# A nanobody against a bacterial carbohydrate-binding protein

A glutamate on a short helix sits at the middle of this site, its negative charge within reach of several binder side chains. It belongs to the target, a carbohydrate-binding domain-containing protein from Bacillota, and the binder is a nanobody of 113 residues. Every structure and outcome here comes from computation, with no laboratory measurement behind it.

The target sequence is: MTEYITGIFAQLPAWDDVAALPIDNFHWIALRGSQKPKAFAKFCGVLSKGLFARLWCFESEPKTVYTERDDPVYKDSCLELFLQPVVGRREYVNIEANSKGVFLSQFGKGRMRRDYLKQLTPLAPEVTVFQSGEGKNAAWGVEIFVPDSLISELYRVDYHTAPGVIKGNFYKCADAAATPHYAAAFPVGDAVLGFHNPGAFGKIILR

The starting nanobody is: QVQLVESGGGLVQPGRSLRLSCAASGYNFSSKAMAWYRQAPGKQRELVASIYSHGSTGYADSVKGRFTISRDNGKNTVYLQMNSLKPEDTAVYYCNVKWTNYWGQGTQVTVSS

In silico complex, binder last:
């Protein structure tokens, strides 16, 4: 529940070769909402290239109001990647995307005092969207590539993806949808509202 | 006594190519990340490309797919291959030892018909 064992590869494999991690710990149900769409993440490393994520959810009519980079897409139907990839550093990167691939991305130690990535570097993560299925089986998702160069620029270190342990979490939310919901791959707990909880990040083991 | 000397700039037509070189001396070149920055008149200096000690690279979105940074540790030299040049690439290009205040003097690149 607090660990996810995944691969590190010479090149990006077919996603069928990567173990899925369910995003199924729903939080704040009594306060915020009761919808429970099924959602999943896959994550892996590619040696000296970067970190790759594939997130998807079974949600046939996702809310999609926002259209510009760094809009508050968490108010739409949203899939989120939070990464703390550098050992000994408290800062983490959040990348949050709606079903059209519009994303925000920030860097900092907690919810407060976060900088948008575009304020720090002209480098960016790559976010692409996909859809599958029909009707009740309709799914949408995102693939997110976090290059070693982006991590290097944000943390101001010479970083490269290698075997080891990093920390992070994966979320599904829809904060301003008609039926709001909040799910985490690693439990966050209900005591403190919000996904910005690096103390609850799980271990992502790249081997 | 770090020295960085850029060369290879010039005036070229849109769609053409240039190759910039940066000869480095006075430090352990192979252990340091290197970068190219550029500054157009009236604009802030911006990162164009980085190359790290392990060989990985990063590019600004505006040049991705057109520019290639490379290094030769045997010659203490970093390169910027600039293909499909556009007028908006016009700037002084600077070589930099990443995360330090060591800069070259710059080389002018002008893309104009």
């Amino acid at each position: 529940m607090t660990e996810y064992i995944t691969g590190i590869f010479a090149q990006l494999p077919a996603w069928d070769d990567v173990a899925a991690l369910p995003i199924d710990n729903f939080h704040w149900i009594a306060l915020r909402g009761s919808q429970k769409p099924k959602a999943f993440a896959k994550f892996c490393g590619v040696l000296s290239k970067g970190l790759f994520a594939r997130l998807w959810c079974f949600e046939s009519e996702p809310k999609t109001v926002y259209t510009e980079r760094d809009d508050p897409v968490y108010k739409d139907s949203c899939l989120e990647l939070f990464l703390q990839p550098v050992v000994g550093r408290r800062e983490y990167v959040n990348i949050e995307a709606n079903s059209k691939g519009v994303f925000l991305s920030q860097f900092g130690k907690g919810r407060m005092r976060r900088d948008y990535l575009k304020q720090l570097t002209p480098l960016a993560p790559e976010v692409t969207v996909f859809q599958s299925g029909e009707g009740k089986n309709a799914a949408w998702g995102v693939e997110i590539f976090v290059p070693d160069s982006l991590i290097s620029e944000l943390y101001r270190v010479d970083y490269h993806t290698a075997p080891g342990v990093i920390k992070g979490n994966f979320y599904k939310c829809a904060d301003a949808a008609a039926t709001p919901h909040y799910a985490a791959a690693f439990p966050v707990g209900d005591a403190v509202l919000g996904f910005h909880n690096p103390g609850a990040f799980g271990k992502i083991i790249l081997r | 006594q770090v020295q960085l000397v850029e060369s290879g700039g010039g005036l070229v037509q849109p769609g053409r190519s240039l190759r910039l070189s940066c000869a480095a001396s006075g430090y352990n070149f192979s252990s340091k990340a290197m970068a190219w920055y550029r500054q157009a008149p009236g604009k802030q200096r911006e990162l164009v490309a980085s190359i790290y000690s392990h060989g990985s690279t990063g590019y600004a979105d505006s040049v991705k797919g057109r520019f290639t940074i490379s290094r030769d540790n045997g010659k203490n030299t970093v390169y910027l291959q600039m293909n499909s040049l556009k007028p908006e690439d016009t700037a002084v290009y600077y070589c930099n030892v990443k995360w330090t205040n060591y800069w070259g003097q710059g080389t002018q690149v002008t893309v104009s018909s």

Residues are numbered sequentially along each chain, without an antibody numbering scheme. That central glutamate is Glu153, and the target loop following its helix carries Arg156, Val157, Asp158 and His160. Each mutant is built from, and compared with, the best design so far, called the baseline. Mutations are always in the binder.

## Along the helix and the loop beyond it

What happens when Ala33Leu and Thr57Gly are made together? Ala33, in CDR1, only grazes the target's Asp158, while Thr57, in CDR2, hydrogen-bonds through its backbone to the target's Ser149. The modelled interaction gets much weaker, and no reliable pose emerges. Leucine may crowd the interface, or glycine may loosen the backbone that meets Ser149, but their effects cannot be separated.

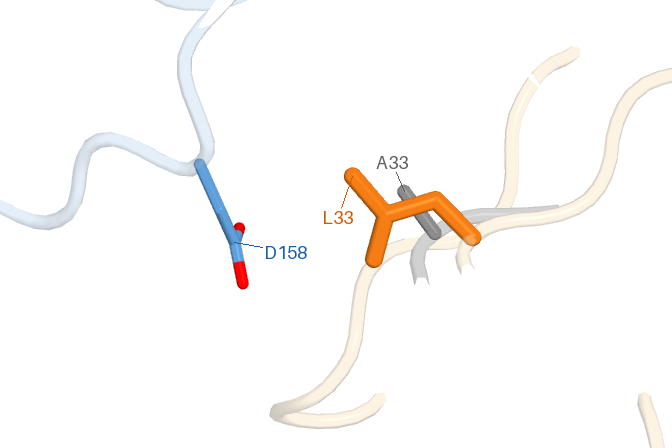
Ala33Leu beside the target's Asp158, with the old side chain in gray, the new one in orange and target residues in blue. Throughout, dashed lines are the polar contacts of just the one model drawn; only those that persist from model to model count as bonds in the text.

How does the binder respond to Ser56Arg with Trp99Tyr? Ser56, in CDR2, lightly touches the target's Ser48 and Asp148, and Trp99, in CDR3, rests against its Ser152, Arg156 and Val157. This mutant is predicted to bind far more weakly and cannot be placed with confidence. Tyrosine may cover too little of the surface under the larger tryptophan ring, though the long arginine could also be responsible.

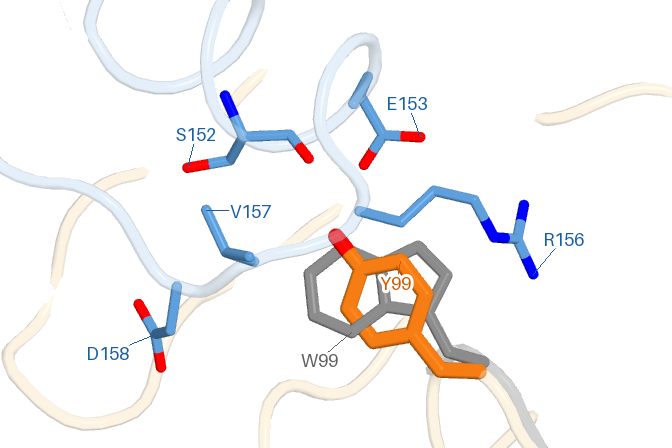
Trp99Tyr laid onto the earlier design's pose, with the target's Ser152, Arg156, Val157 and Asp158.

What does Ser53Gln do in CDR2? Ser53 hydrogen-bonds to the target's Asp158 through both its backbone and its side chain. The mutation is predicted to impair binding. Glutamine still lies against Asp158, but the hydrogen bonds are gone. It probably carries its polar group too far out for a partner that a short hydroxyl reaches neatly.

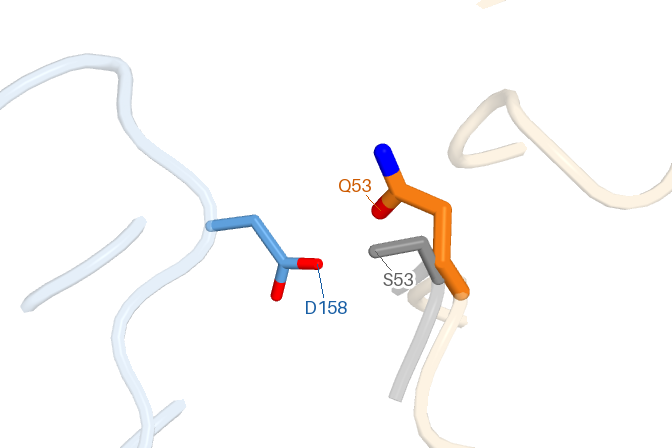
Ser53Gln next to the target's Asp158.

What about His54Leu, one position along? The binder's His54 lies against the target's His160 and hydrogen-bonds to it. The modelled interaction gets stronger, and this mutant becomes the baseline. Leucine keeps the packing on His160 without the hydrogen bond. A nonpolar side chain may fit that ring better, and a hydrogen bond can be worth little when water offers the same.

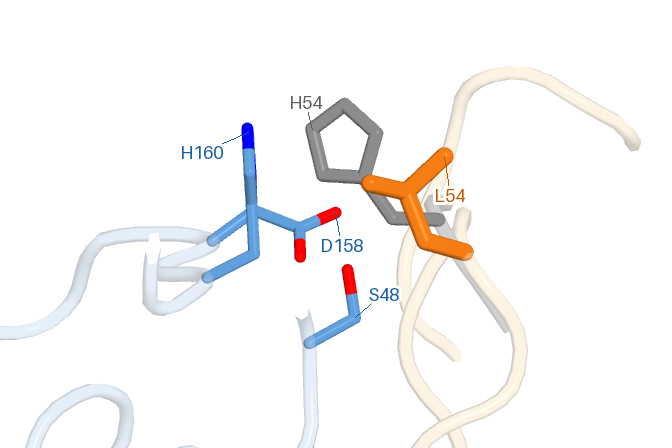
His54Leu with the target's Ser48, Asp158 and His160.

## CDR3 against the target

How does Lys98Gln affect the complex? The binder's Lys98 forms a salt bridge with the target's Glu153. The mutant is predicted to bind more weakly. It adopts a different pose, in which Gln98 makes a backbone hydrogen bond to the target's Gln119. Glutamine is polar but neutral, so the positive charge facing Glu153 likely helps hold the original orientation.

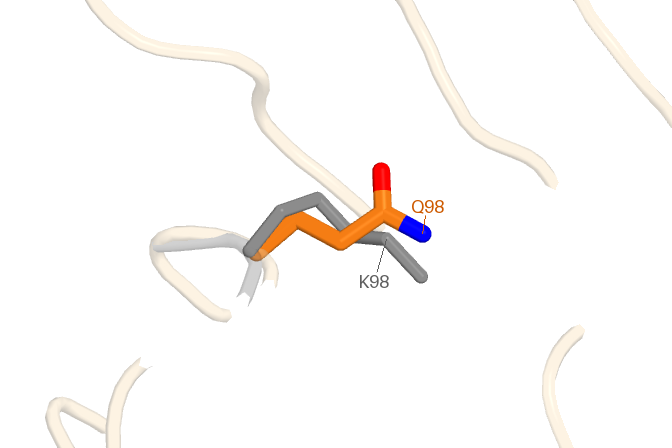
Lys98Gln with the old binder laid onto the new pose, where no target residue is near enough to be drawn.

What follows from Trp99Glu? In the current baseline, Trp99 spreads over the target's Ser152, Arg156, Val157 and Asp158. The modelled interaction becomes much weaker. The binder shifts to another pose, where Glu99 lies against the target's Lys118 and forms a salt bridge with it. Although Arg156 might look like a partner for an acid, glutamate gives up a broad ring surface and would bring negative charge near Glu153 and Asp158.

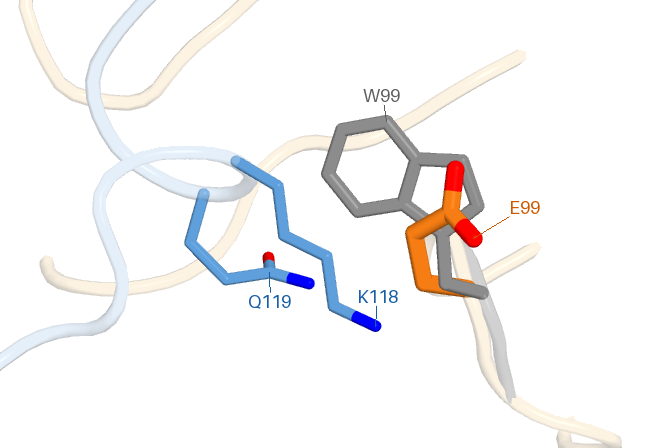
Trp99Glu with the old binder laid onto the new pose, showing the target's Lys118 and Gln119.

And how does Trp99Gln fare, with a neutral amide replacing the ring that covers Ser152, Arg156, Val157 and Asp158? It is predicted to impair binding severely. The pose again changes, leaving Gln99 against the target's Lys118. Charge repulsion therefore cannot be the whole explanation for glutamate, and the likelier shared cause is the loss of tryptophan's large, flat surface.

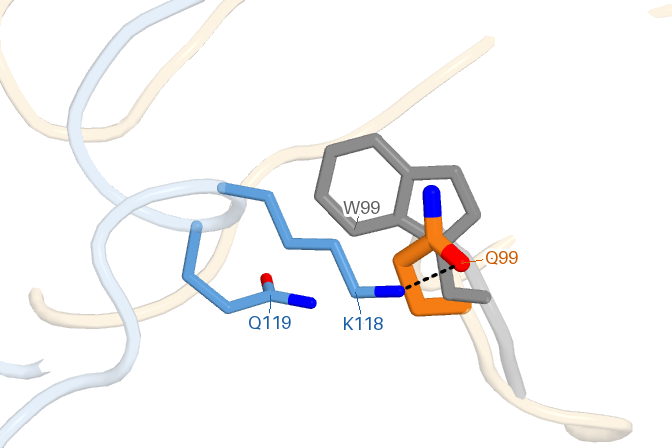
Trp99Gln with the old binder laid onto the new pose, near the target's Lys118 and Gln119.

## CDR2 and the surrounding loops

What is the effect of Ser50Arg? Ser50, at the start of CDR2, hydrogen-bonds to the target's Glu153. The mutant is predicted to bind much more weakly, with no dependable pose. Arginine complements glutamate in charge, but a serine that already reaches Glu153 must lie close to the helix. There is probably no room for so long a side chain.

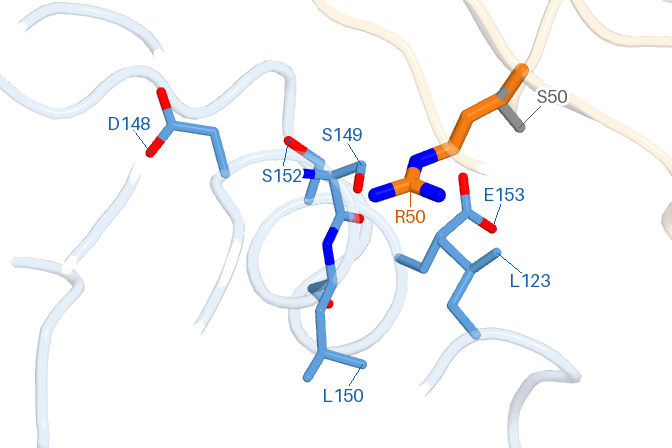
Ser50Arg laid onto the earlier design's pose, with target residues including Leu123, Ser149, Ser152 and Glu153.

What does Ser53Pro mean for the serine's backbone and side-chain hydrogen bonds to the target's Asp158? The modelled interaction weakens sharply, and the binder finds no convincing placement. Proline has neither a hydroxyl nor a backbone NH to donate, and its ring restricts the loop's shape. Together with the glutamine result, this suggests that the position needs a small hydrogen-bond donor.

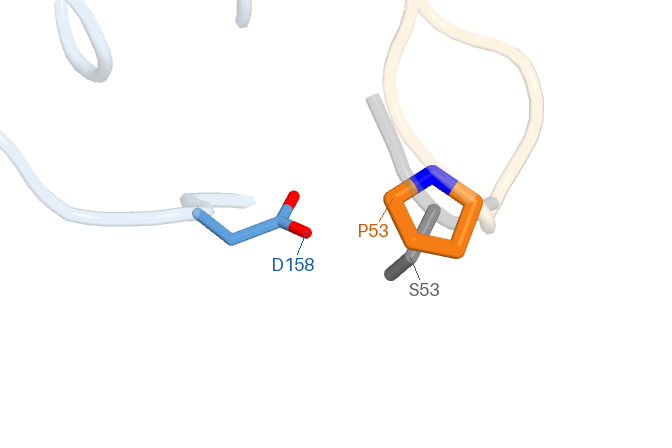
Ser53Pro laid onto the earlier design's pose, beside the target's Asp158.

How do Tyr52Ser and Trp99Gln behave as a pair? Tyr52, in CDR2, lies on the target's Ser149, Ser152 and Asp158 and hydrogen-bonds to Glu153, while Trp99 covers the neighbouring patch around Arg156 and Val157. The pair is predicted to impair binding greatly, and the pose is uncertain. Trp99Gln already causes a large predicted loss alone, so this mutant says little about serine at position 52.

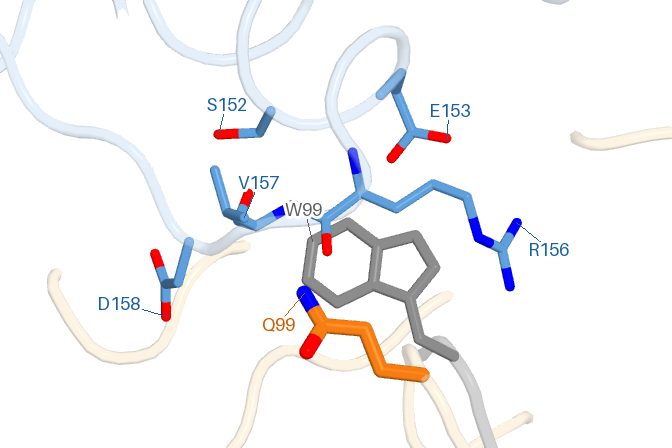
Trp99Gln from the double mutant, laid onto the earlier design's pose, with the target's Ser152, Arg156, Val157 and Asp158.

What comes of combining Tyr59Phe with Trp99Leu? Tyr59, in CDR2, just brushes the target's Pro122 and Leu123, and Trp99 sits on Ser152, Arg156, Val157 and Asp158. Predicted binding is far weaker, and no pose can be trusted. Given the other results at position 99, leucine is the likelier cause, being hydrophobic but much smaller than tryptophan. A contribution from Tyr59Phe cannot be excluded.

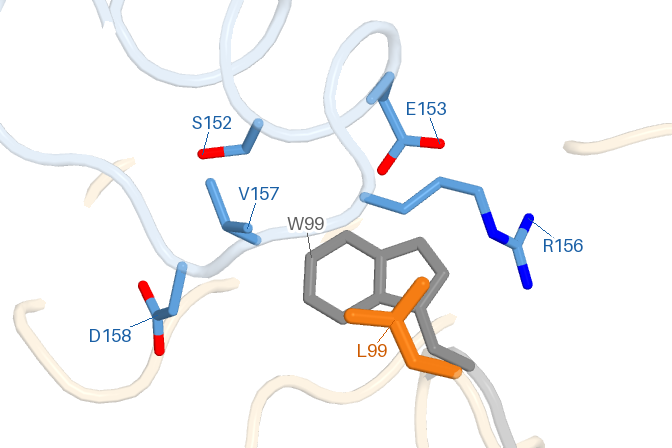
Trp99Leu laid onto the earlier design's pose, facing the target's Ser152, Arg156, Val157 and Asp158.

What about Asn28Ser together with Tyr59Thr? Asn28, in CDR1, has no persistent contact with the target, and Tyr59 skims its Pro122 and Leu123. This mutant is predicted to bind more tightly, so both mutations join Leu54 in the baseline. Ser28 still makes no lasting contact, and Thr59 only brushes Leu123. The contacts do not explain the gain, and neither mutation can be credited alone.

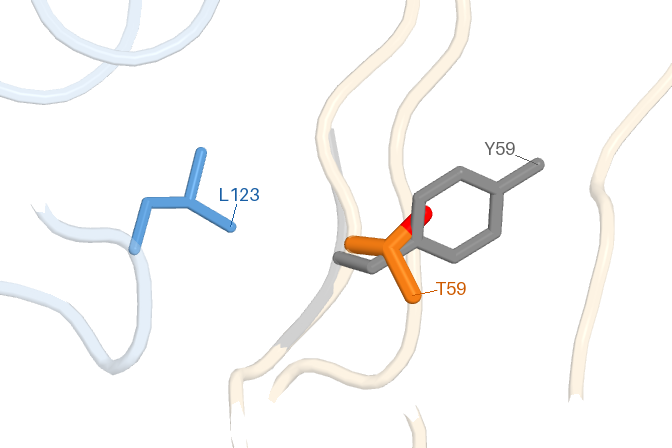
Tyr59Thr near the target's Leu123.

Where does Leu54Phe lead? The binder's Leu54 packs against the target's His160. The modelled interaction gets weaker. Phenylalanine also packs on His160, so the contacts alone do not distinguish them. Since leucine outperforms both histidine and phenylalanine, this spot may suit a branched aliphatic side chain better than a flat ring.

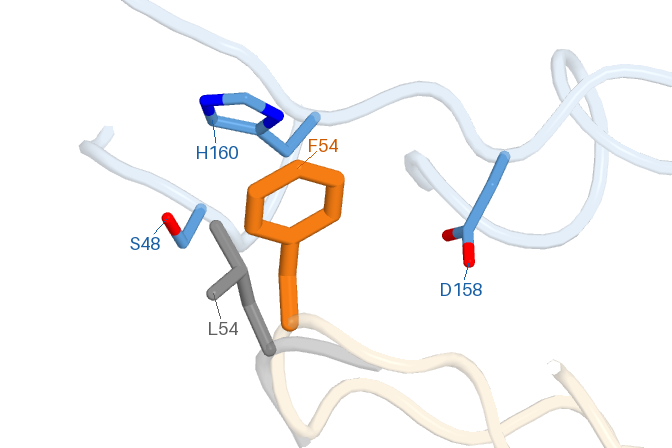
Leu54Phe with the target's Ser48, Asp158 and His160.

What does removing a single hydroxyl, in Tyr52Phe, do? Tyr52 rests on the target's Ser149, Ser152 and Asp158 and uses that hydroxyl to hydrogen-bond to Glu153. The mutation is predicted to impair binding. Phenylalanine keeps the packing and touches Glu153 without bonding to it, while the binder's Trp99 loses its packing on Ser152. A ring in this position may cover the carboxylate, a cost that tyrosine offsets with its hydrogen bond.

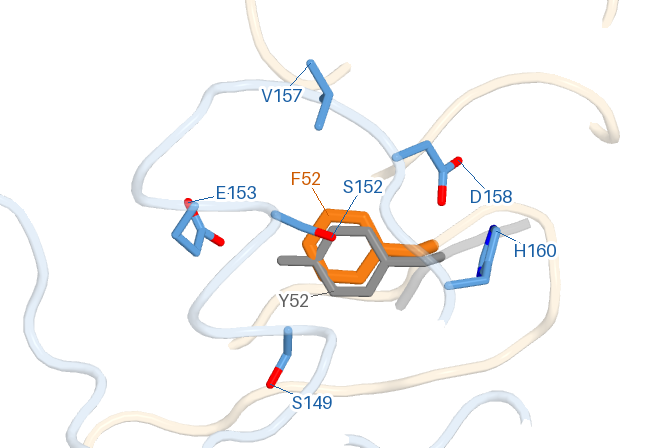
Tyr52Phe among target residues including Ser149, Ser152, Glu153 and Asp158.

How does Tyr52Leu compare, replacing the same tyrosine that lies on Ser149, Ser152 and Asp158 and bonds to Glu153? The mutant is predicted to bind more tightly and becomes the baseline. Leu52 packs on the target's Asp148, Ser152 and His160. Elsewhere, the binder's Leu47 gains packing on the target's Leu123, and its Ser50 loses the hydrogen bond to Glu153. Unlike phenylalanine, leucine does not press on Glu153, and its smaller size may let the binder settle into a better fit.

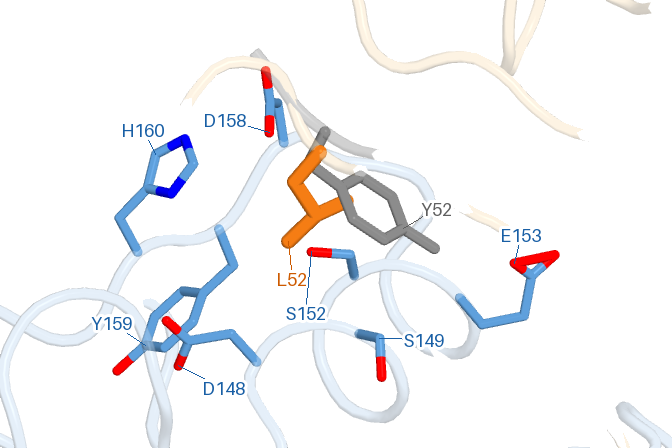
Tyr52Leu surrounded by target residues including Asp148, Ser152, Glu153 and His160.

What happens with Ser56Asp and Thr57Tyr together? Ser56 makes glancing contact with the target's Ser48, Lys49, Asp148 and Ser149, and the backbone of Thr57 hydrogen-bonds to Ser149. The modelled interaction gets far weaker. Asp56 keeps the same light contacts and forms no salt bridge with Lys49, while Tyr57 only grazes Ser149, without the hydrogen bond. The bulky ring may displace the backbone, or the new acid may be repelled by Asp148.

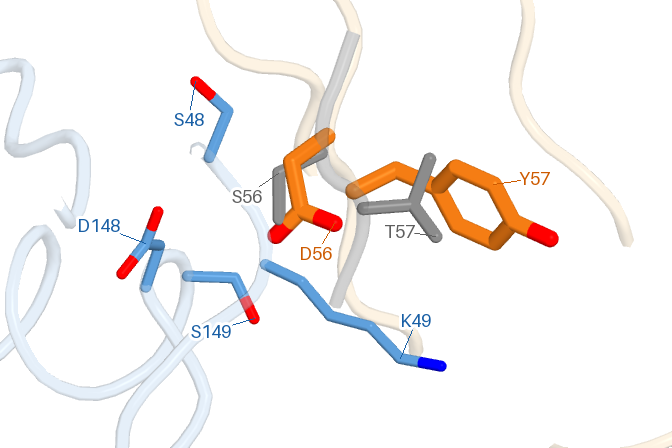
Ser56Asp and Thr57Tyr beside the target's Ser48, Lys49, Asp148 and Ser149.

## The interface as a whole

The best design carries Asn28Ser, Tyr52Leu, His54Leu and Tyr59Thr. It has a confidently modelled interface and is predicted to bind far more tightly than the starting nanobody.

Its sequence is: QVQLVESGGGLVQPGRSLRLSCAASGYSFSSKAMAWYRQAPGKQRELVASILSLGSTGTADSVKGRFTISRDNGKNTVYLQMNSLKPEDTAVYYCNVKWTNYWGQGTQVTVSS

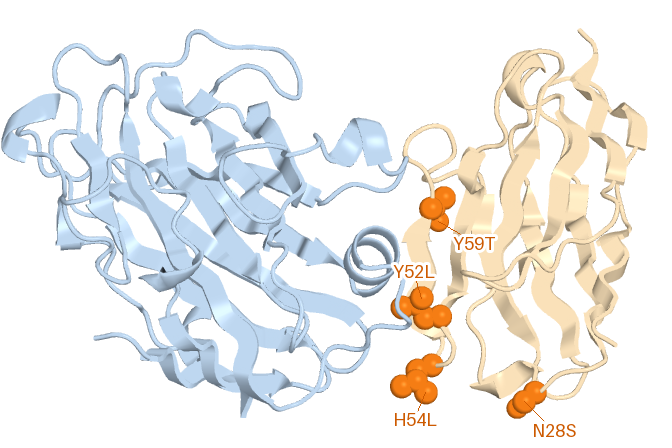
The whole final complex, with the target in pale blue, the binder in pale orange and the side chains that differ from the start as orange spheres.

The predictions favor a binder with tryptophan at position 99, covering the target's Ser152, Arg156, Val157 and Asp158, and a positive charge at 98 facing Glu153. In CDR2 they favor leucines at 52 and 54, both against the target's His160. Between them belongs a small donor, Ser53, which in the final model hydrogen-bonds to Asp158 and His160. They also favor keeping position 50 small and, less certainly, keeping Thr57 with its backbone bond to Ser149.

The binder's framework adds contacts that no mutant tests directly. Leu47 packs on the target's Pro122, Leu123 and Glu153, Ala60 and the backbone of Asp61 meet Pro122, and Lys64 pairs with Glu126.

The predictions argue against shrinking Trp99, neutralizing Lys98, putting glutamine or proline at 53, or placing phenylalanine at 52 or 54. They also discourage forcing in a long charged side chain, such as arginine at 50, simply because an opposite charge lies nearby.